A binder for this JAB domain-containing protein from Acinetobacter has two chemical tasks. It must cover a sheet of largely nonpolar side chains, and it must satisfy the charged groups and exposed backbone around the rim, which give up water when buried. The structures and outcomes discussed here are computed, with each design judged at its predicted interface, and none has been measured.

Target sequence: QGEKQEVFAVLCLDAELRKLHFKKLFFGSQHSCSVSINQTLRYVLQQQASQIVIAHNHPYGIAQPSPEDIYLTQQLKQACKLLEIHLIDHFIISPDSHFSFSEQQLLTHMKIKQSGLDKAQI

Starting binder sequence: MFEIIALLRERLAVQRAMREGDDSEAAIRRVRRLSREIAEEIQAVFRVAERLEERGEGEDDFDVDEAAERLAEEEQ

The two are predicted to dock like this:
């Protein structure tokens, strides 16, 4: 309860969407977590999950993604797509704020559509 | 019991409608509220994991509802 670590986790949903299974993947260092896409997907496949949410916390910071978080999310989304696994979202959680990649992607798409600049989609 | 799945399904339905053109300000506010509610549920899951670790029962891998029920029963 004293000093909190940065934790990166996957929440797996079963085929009938009735249970959540939580798996801690990595503990953060002073700067960021090291996350293995291989280990993440190995676990997801072992659970036979078809839908996942990934999440990590910023216990002392704000809930904004780093460039590394963005890159990881893009790579994991591509890998999940090939495996027919739905990456529903990546949440970043802090004591006072949160960030949802899925929410922000939707809002960005709408702003690009309004501006006529349709080229920056992930 | 956690409501993450129901909240995710509701948000997905709203997001789908918005992509099909129903992008009202009310729909935007609903997605934001649902995202906040989901985040709060995930934070509670992280707290369950933390409590298990503090009790020496830490596991990297657990069923979220079963763990919460176990902790609640032991605090009576």
């Amino acid at each position: 309860q004293g000093e909190k670590q940065e934790v990166f986790a996957v929440l797996c949903l079963d085929a009938e969407l009735r249970k959540l299974h939580f798996k801690k993947l990595f503990f953060g260092s002073q700067h960021s977590c090291s996350v293995s896409i291989n280990q993440t997907l190995r676990y997801v496949l072992q659970q036979q999950a078809s839908q996942i949410v990934i999440a990590h916390n910023h216990p002392y910071g704000i809930a904004q993604p780093s460039p590394e978080d963005i890159y990881l999310t893009q790579q994991l989304k591509q890998a999940c797509k090939l495996l027919e696994i739905h990456l529903i979202d990546h949440f970043i959680i802090s004591p006072d704020s949160h960030f949802s990649f899925s929410e922000q992607q939707l809002l960005t798409h709408m702003k690009i559509k309004q501006s006529g600049l349709d080229k920056a989609q992930i | 019991m956690f409501e993450i799945i129901a909240l995710l399904r509701e948000r997905l339905a709203v997001q789908r409608a918005m992509r099909e053109g129903d992008d009202s300000e009310a729909a935007i506010r609903r997605v934001r509220r649902l995202s906040r509610e989901i985040a709060e549920e995930i934070q509670a899951v992280f707290r369950v994991a933390e409590r298990l670790e503090e009790r020496g029962e830490g596991e990297d891998d657990f069923d979220v509802d079963e763990a919460a029920e176990r902790l609640a029963e032991e605090e009576q």

The binder is a 76-residue miniprotein. Helices 1 and 2 lie across the sheet, and a short strand leading into helix 3 pairs with its edge. Each step applies several mutations to the best design so far and is compared with it, so explanations for single residues are inferences.

## Step 1

I5G, V45I and A49S together are predicted to be beneficial. In helix 1, Gly5 gives up isoleucine's packing on target Leu13, Leu17 and Arg18. In helix 2, Ile45 stays against target Phe22, while Ser49 trades contact with that ring for a hydrogen bond to target Lys24. Binder Asp60 also gains a salt bridge to this lysine, so better polar pairing may outweigh the lost packing. All three mutations are carried forward.

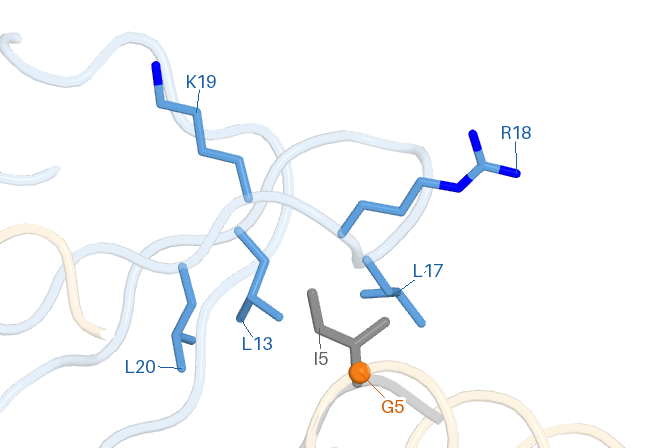
I5G near target Leu13, Leu17 and Arg18, with the old side chain gray, the new one orange and target residues blue. Each close-up shows one of several predicted models, with close polar atoms joined by dashes; the text follows the consensus of the predictions, so the two can differ.

## Step 2

The combination D23T, S35T and Q43R is predicted to be neutral. Loop position 23 makes no stable contact either way. In helix 2, Thr35 loses serine's hydrogen bond to target Glu103 but adds packing on target Phe91, and Arg43 adds a hydrogen bond to the backbone of target Ser97. Gains and losses apparently balance, and the set is not kept.

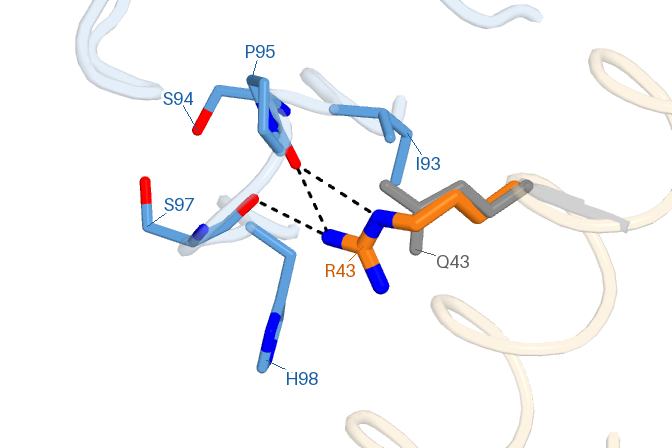
Q43R beside target Ile93, Ser94 and Ser97.

## Step 3

I4L, D23T and E59A are predicted to strengthen binding. Leu4 in helix 1 covers target Leu20, as isoleucine did. Thr23 now rests on target Met110, although it made no such contact in step 2, and loop residue Ala59 only grazes the target. Nearby, binder Asp61 gains a salt bridge to target Lys23, and binder Ile42 reaches target Leu11. Several small adjustments may be adding up. These mutations join the best design so far.

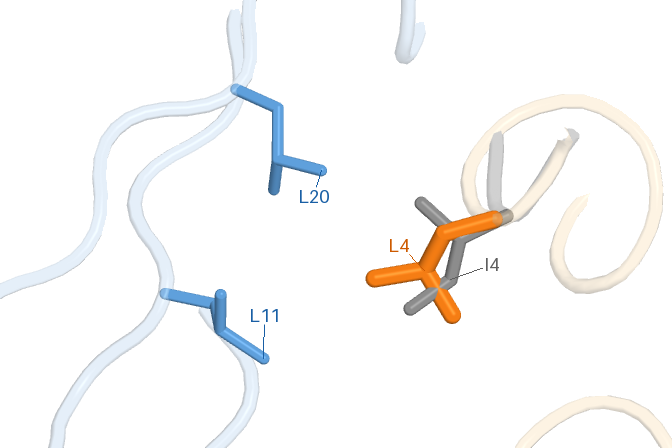
I4L with target Leu11 and Leu20.

## Step 4

R11H, F46L and F62M are predicted to weaken binding greatly. In helix 1, Arg11 forms a salt bridge with target Asp89 and a hydrogen bond with Ser100; histidine only hydrogen-bonds to Asp89. In helix 2, Phe46 spans target Val7, Ala9, Phe22, Ala55 and Asn57, whereas leucine reaches just Phe22, probably leaving a hollow underfilled. Met62 in the strand retains pairing with target Phe22 but loses a backbone bond to His21. The set is discarded.

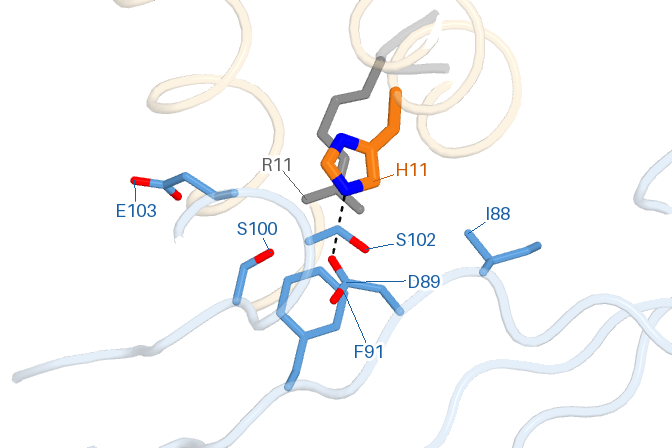
R11H near target Asp89 and Ser100.

## Step 5

With L8H, D61A and F62L, the predicted effect is strongly deleterious. His8 puts a polar ring where leucine in helix 1 packed on target Val53 and Ile88. Ala61 gives up aspartate's bonds to target His21, Lys23 and Tyr43, and Leu62 no longer pairs with target Phe22. The binder's strand appears to peel away. None of these mutations is kept.

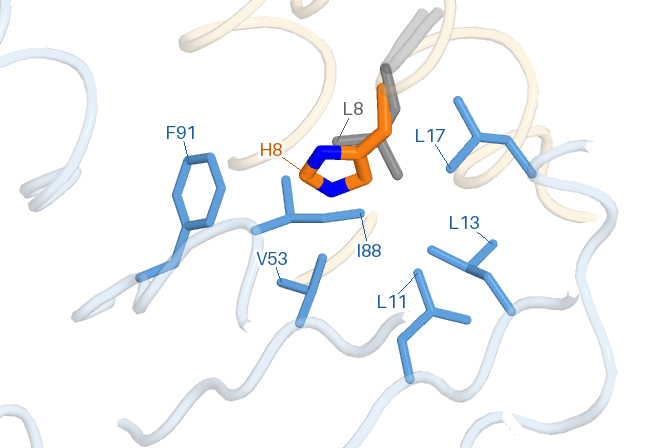
L8H among target Val53, Ile88 and Phe91.

## Step 6

I45F, F46N and D60E are predicted to be highly deleterious. Phe45 extends its packing to target Leu20, but the small, polar Asn46 abandons the hollow and hydrogen-bonds to target Lys24. Glu60, just before the strand, keeps aspartate's charge yet loses both the salt bridge and the backbone pairing with that lysine. A ring at 45 does not seem to make up for these losses, and the set is dropped.

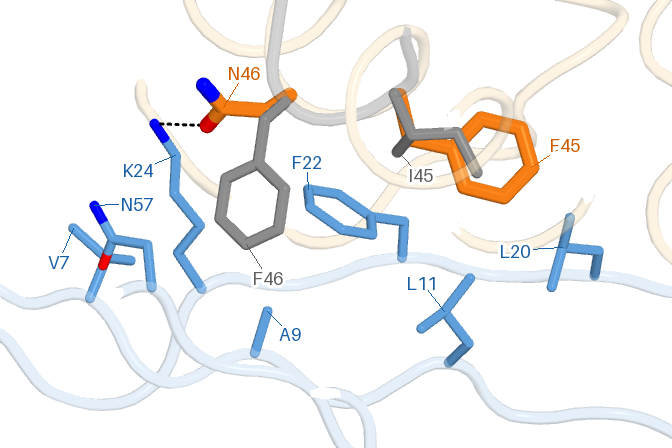
F46N and I45F near target Leu11, Phe22 and Lys24.

## Step 7

Binding is predicted to weaken with L8F, F46Y and V64S. Phe8 retains leucine's partners and adds target Phe91. Tyr46 still packs on target Val7 and Phe22, and hydrogen-bonds to the backbone of Val7 and Ala55. In helix 3, Ser64 loses valine's packing and backbone pairing with target Leu20, which binder Leu4 also leaves. Uncovering that leucine is a plausible cost. The set is not kept.

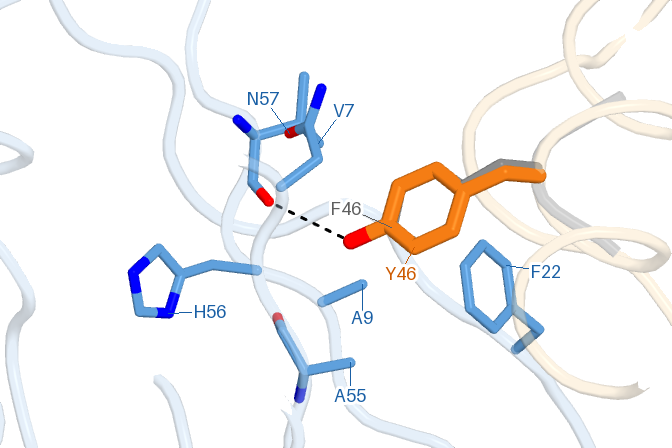
F46Y with target Val7, Phe22 and Ala55.

## Step 8

R11Q, I28L and F62N bring a large predicted weakening of binding. Uncharged Gln11 merely brushes target Asp89, and Leu28 in helix 2 shifts from target Met110 to Leu107. Asn62 has no stable contact, so both the packing and the backbone pairing on target Phe22 disappear, which may be the main damage. The best design so far stands.

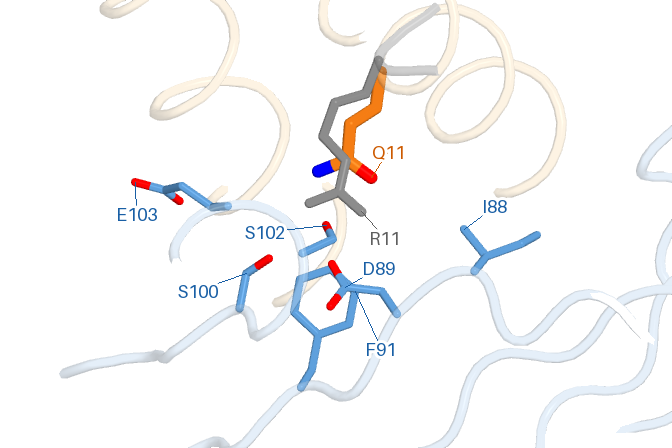
R11Q near target Asp89, Phe91 and Ser100.

## Step 9

Together, R11N, S35A and F46Y are predicted to be neutral. Asn11 loses arginine's contacts altogether, and Ala35 touches target Glu103 without a hydrogen bond. Tyr46 packs on target Val7, Phe22, Asn57 and Ile93 and bonds to the Val7 backbone. Either the lost polar contacts are worth little or tyrosine compensates, so the Arg11 salt bridge is dispensable in at least this setting. The mutations are not carried forward.

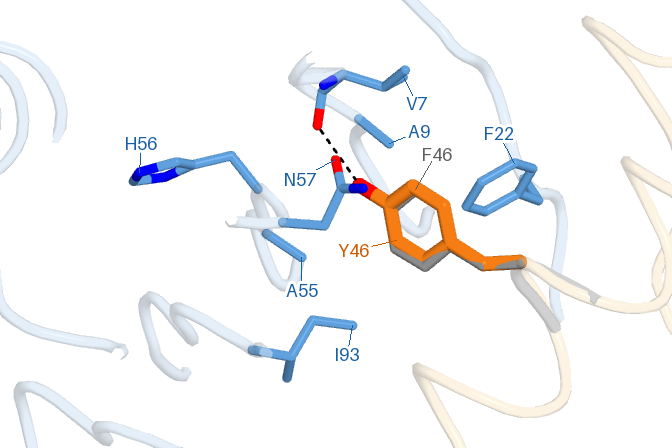
F46Y among target Val7, Phe22, Asn57 and Ile93.

## Step 10

L8K, L12I and F62Y are predicted to weaken binding sharply. Lys8 still lies on target Val53 and Ile88, but brings a charge to a nonpolar patch, where shedding water is likely to be costly. One helical turn along, Ile12 loses leucine's contact with target Ile88. Tyr62 stays on target Phe22 without the backbone bond to His21. All three are discarded.

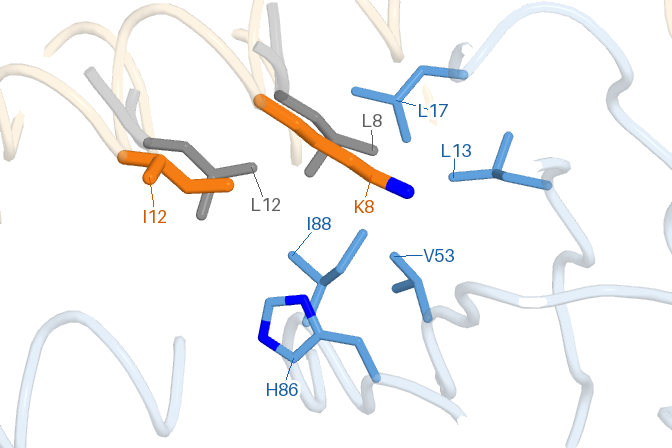
L8K and L12I near target Val53 and Ile88.

## Step 11

The set L8A, Q15E and F62R is predicted to be very deleterious. Ala8 is too short to reach target Val53 and Ile88. Glu15 in helix 1 keeps glutamine's hydrogen bond to target Ser102 but leaves Leu106, and Arg62 makes no lasting contact. Stripping nonpolar cover from two separate patches probably explains the result. The set is dropped.

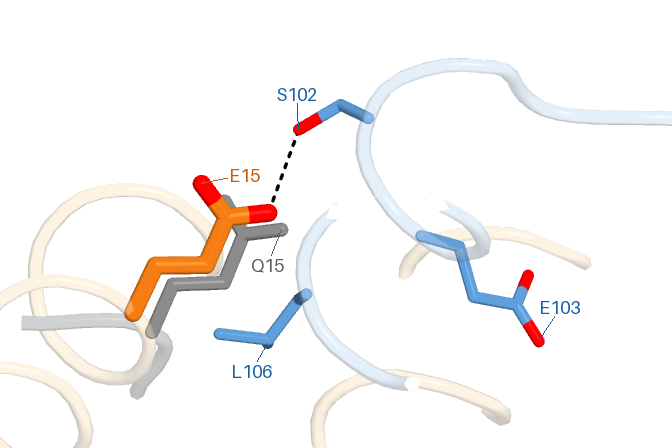
Q15E beside target Ser102 and Leu106.

## Step 12

For S35H, I38V and F46N, the prediction is much weaker binding. His35 lies against target Ser100 and Glu103 without serine's hydrogen bond, while the shorter Val38 in helix 2 still meets target Phe91. Asn46 again vacates the hollow. Since position 35 loses its hydrogen bond in neutral steps too, the missing ring is the likelier cause. Nothing is kept.

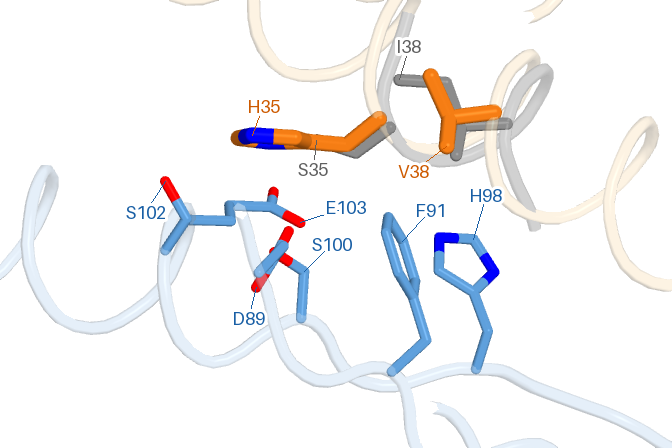
S35H and I38V near target Phe91, Ser100 and Glu103.

## Step 13

L12Y, I38F and A39R are predicted to be strongly deleterious. Tyr12 leaves target Ile88 to hydrogen-bond with Gln51 and His86, and Phe38 adds packing on Ile88. Arg39 in helix 2 keeps alanine's contacts with target Phe91 and His98 and gains a salt bridge to Glu103. However, binder Leu8 loses target Val53 and binder Arg11 loses its polar bonds, suggesting that the added bulk displaces helix 1. The set is discarded.

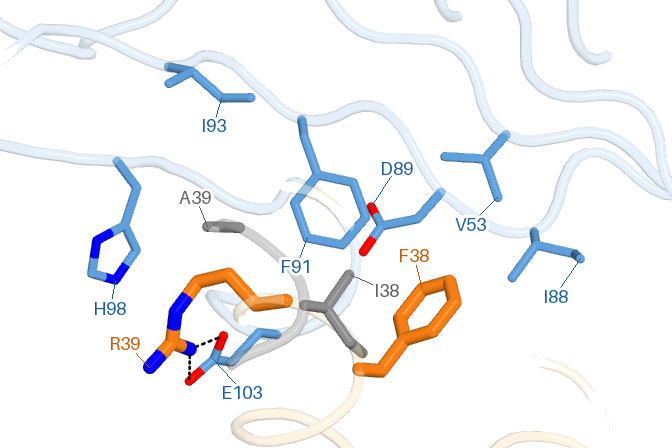
A39R and I38F with target Ile88, Phe91, His98 and Glu103.

## Step 14

A neutral outcome is predicted for L12R, T23V and S35T. Arg12 exchanges packing on target Ile88 for a hydrogen bond to Gln51. Val23, shaped much like threonine, stays on target Met110, and Thr35 again packs on target Phe91 and Glu103. These positions seem to have some latitude, but the best design so far is unchanged.

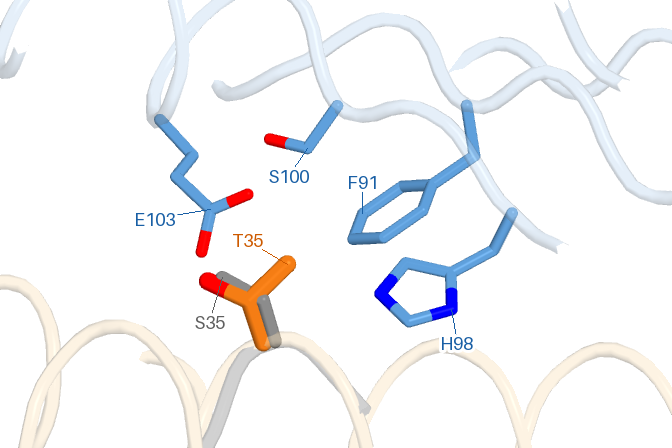
S35T beside target Phe91 and Glu103.

## Step 15

L8V, D61H and F62L are predicted to weaken binding. Val8 keeps target Ile88 but exchanges Val53 for Leu17. His61 hydrogen-bonds to target Tyr43 but loses the salt bridge to Lys23, and Leu62 pairs with the backbone of target Phe22 without packing on it. The strand stays attached, which may be why the loss is milder than in step 5. These mutations are not kept.

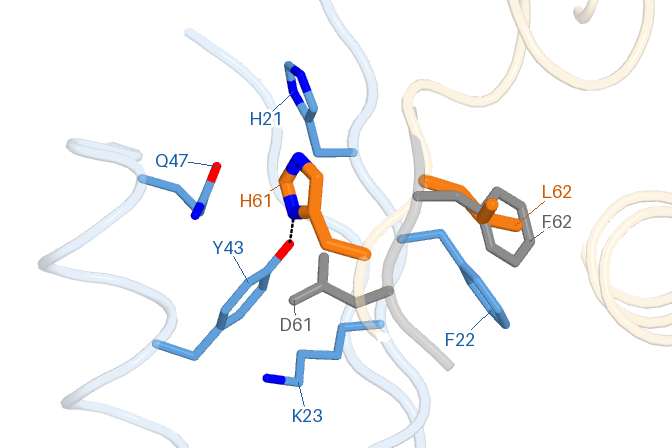
D61H and F62L with target His21, Phe22, Lys23 and Tyr43.

## Step 16

G5Y, R36N and A39L are predicted to weaken binding substantially. Tyr5 restores packing on target Leu17, and Asn36 in helix 2 replaces arginine's packing on target His98 with a hydrogen bond. Leu39 shifts from target Phe91 to Ile93, while binder Phe46 loses target Val7, Ala55 and Asn57. The larger side chain at 39 may lift helix 2 off the sheet. The set is dropped.

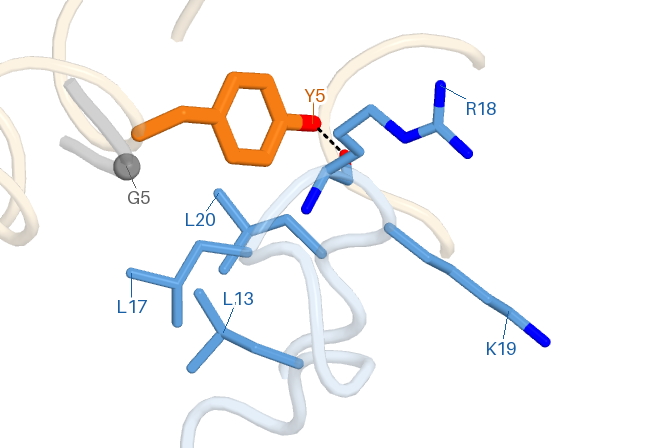
G5Y near target Leu17 and Arg18.

## Step 17

The predicted effect of R9K, S35D and A39R is deleterious. Lys9 in helix 1 stays on target Leu17 but loses arginine's hydrogen bond to the Glu16 backbone. Asp35 sets a negative charge beside target Glu103, probably turning a hydrogen bond into repulsion. Arg39 keeps target His98 but leaves Phe91. None is carried forward.

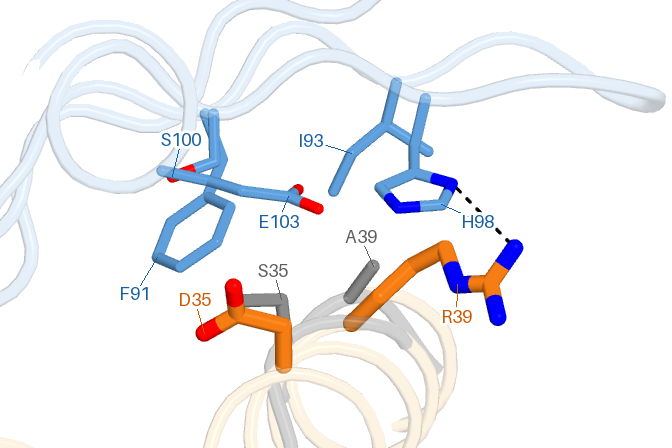
A39R and S35D near target Phe91, His98 and Glu103.

## Step 18

L4Q, M18E and F62Y are predicted to be highly deleterious, and the binder cannot be placed reliably, so its new contacts are unknown. In helix 1, Leu4 had covered target Leu20, and Met18 had covered target Leu106 and Met110. Making both polar could loosen the two ends of the helix, although the altered strand may also contribute. The set is discarded.

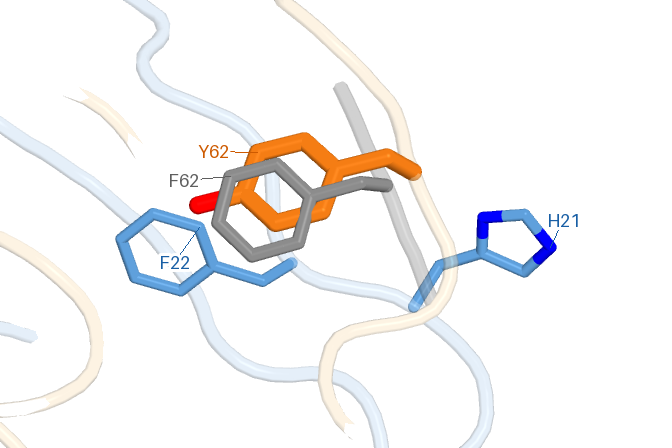
F62Y with target His21 and Phe22.

## Step 19

With R11I, D60N and F62W, binding is predicted to weaken greatly. Ile11 makes no stable contact. Uncharged Asn60 loses the salt bridge and backbone pairing with target Lys24, while Trp62 stays on target Phe22 but loses the backbone bond to His21. Given step 9, the frayed strand is a likelier cause than the missing arginine. The set is not kept.

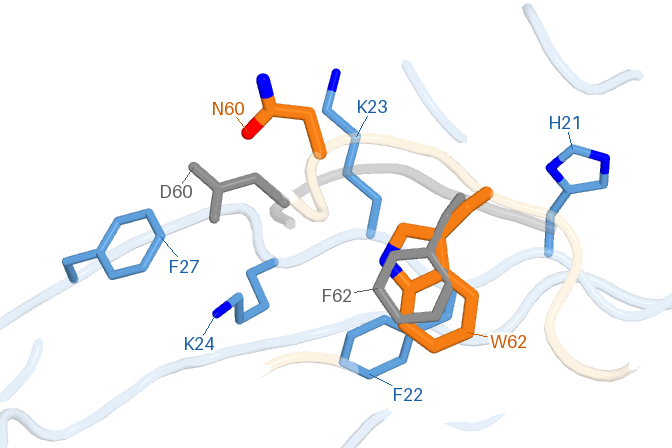
D60N and F62W near target His21, Phe22 and Lys24.

## What this target wants

The best design overall comes from step 3. It carries I4L, I5G, D23T, V45I, A49S and E59A, has a confidently modelled interface, and is predicted to bind more strongly than the starting design.

Final binder sequence: MFELGALLRERLAVQRAMREGDTSEAAIRRVRRLSREIAEEIQAIFRVSERLEERGEGADDFDVDEAAERLAEEEQ

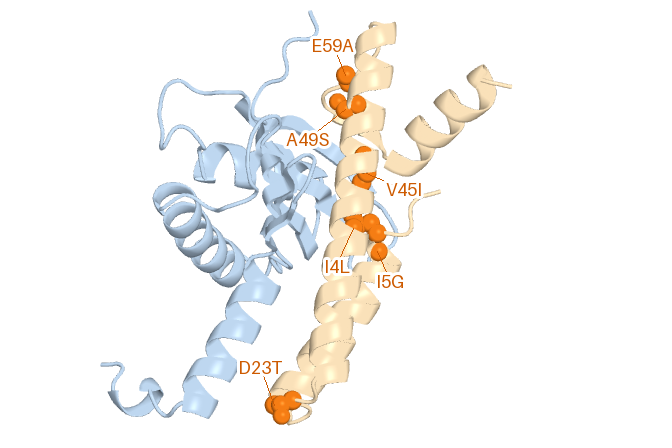
The final complex, with the target pale blue, the binder pale orange and side chains that differ from the start as orange spheres.

The predictions favor a nonpolar center. Binder position 46 needs an aromatic ring in the hollow beside target Val7 and Phe22, either phenylalanine or possibly tyrosine. Leucine suits position 8, against target Val53 and Ile88, and nonpolar residues at 4, 18 and 64 cover target Leu20, Leu106 and Met110.

Along the sheet's edge, the predictions favor intact backbone pairing through binder Asp60, Asp61, Phe62 and Val64, with the aspartates meeting target Lys24 and Lys23. Every design that replaces Phe62 fares worse, even with another aromatic, though that mutation never comes alone. Binder positions 11, 12, 23 and 35 allow some variation.

The predictions argue against bulk at binder position 39, a negative charge at 35, and small or polar replacements at 8, 46 and 62. New polar bonds at the rim do not appear to repay a disturbed center or a loosened strand.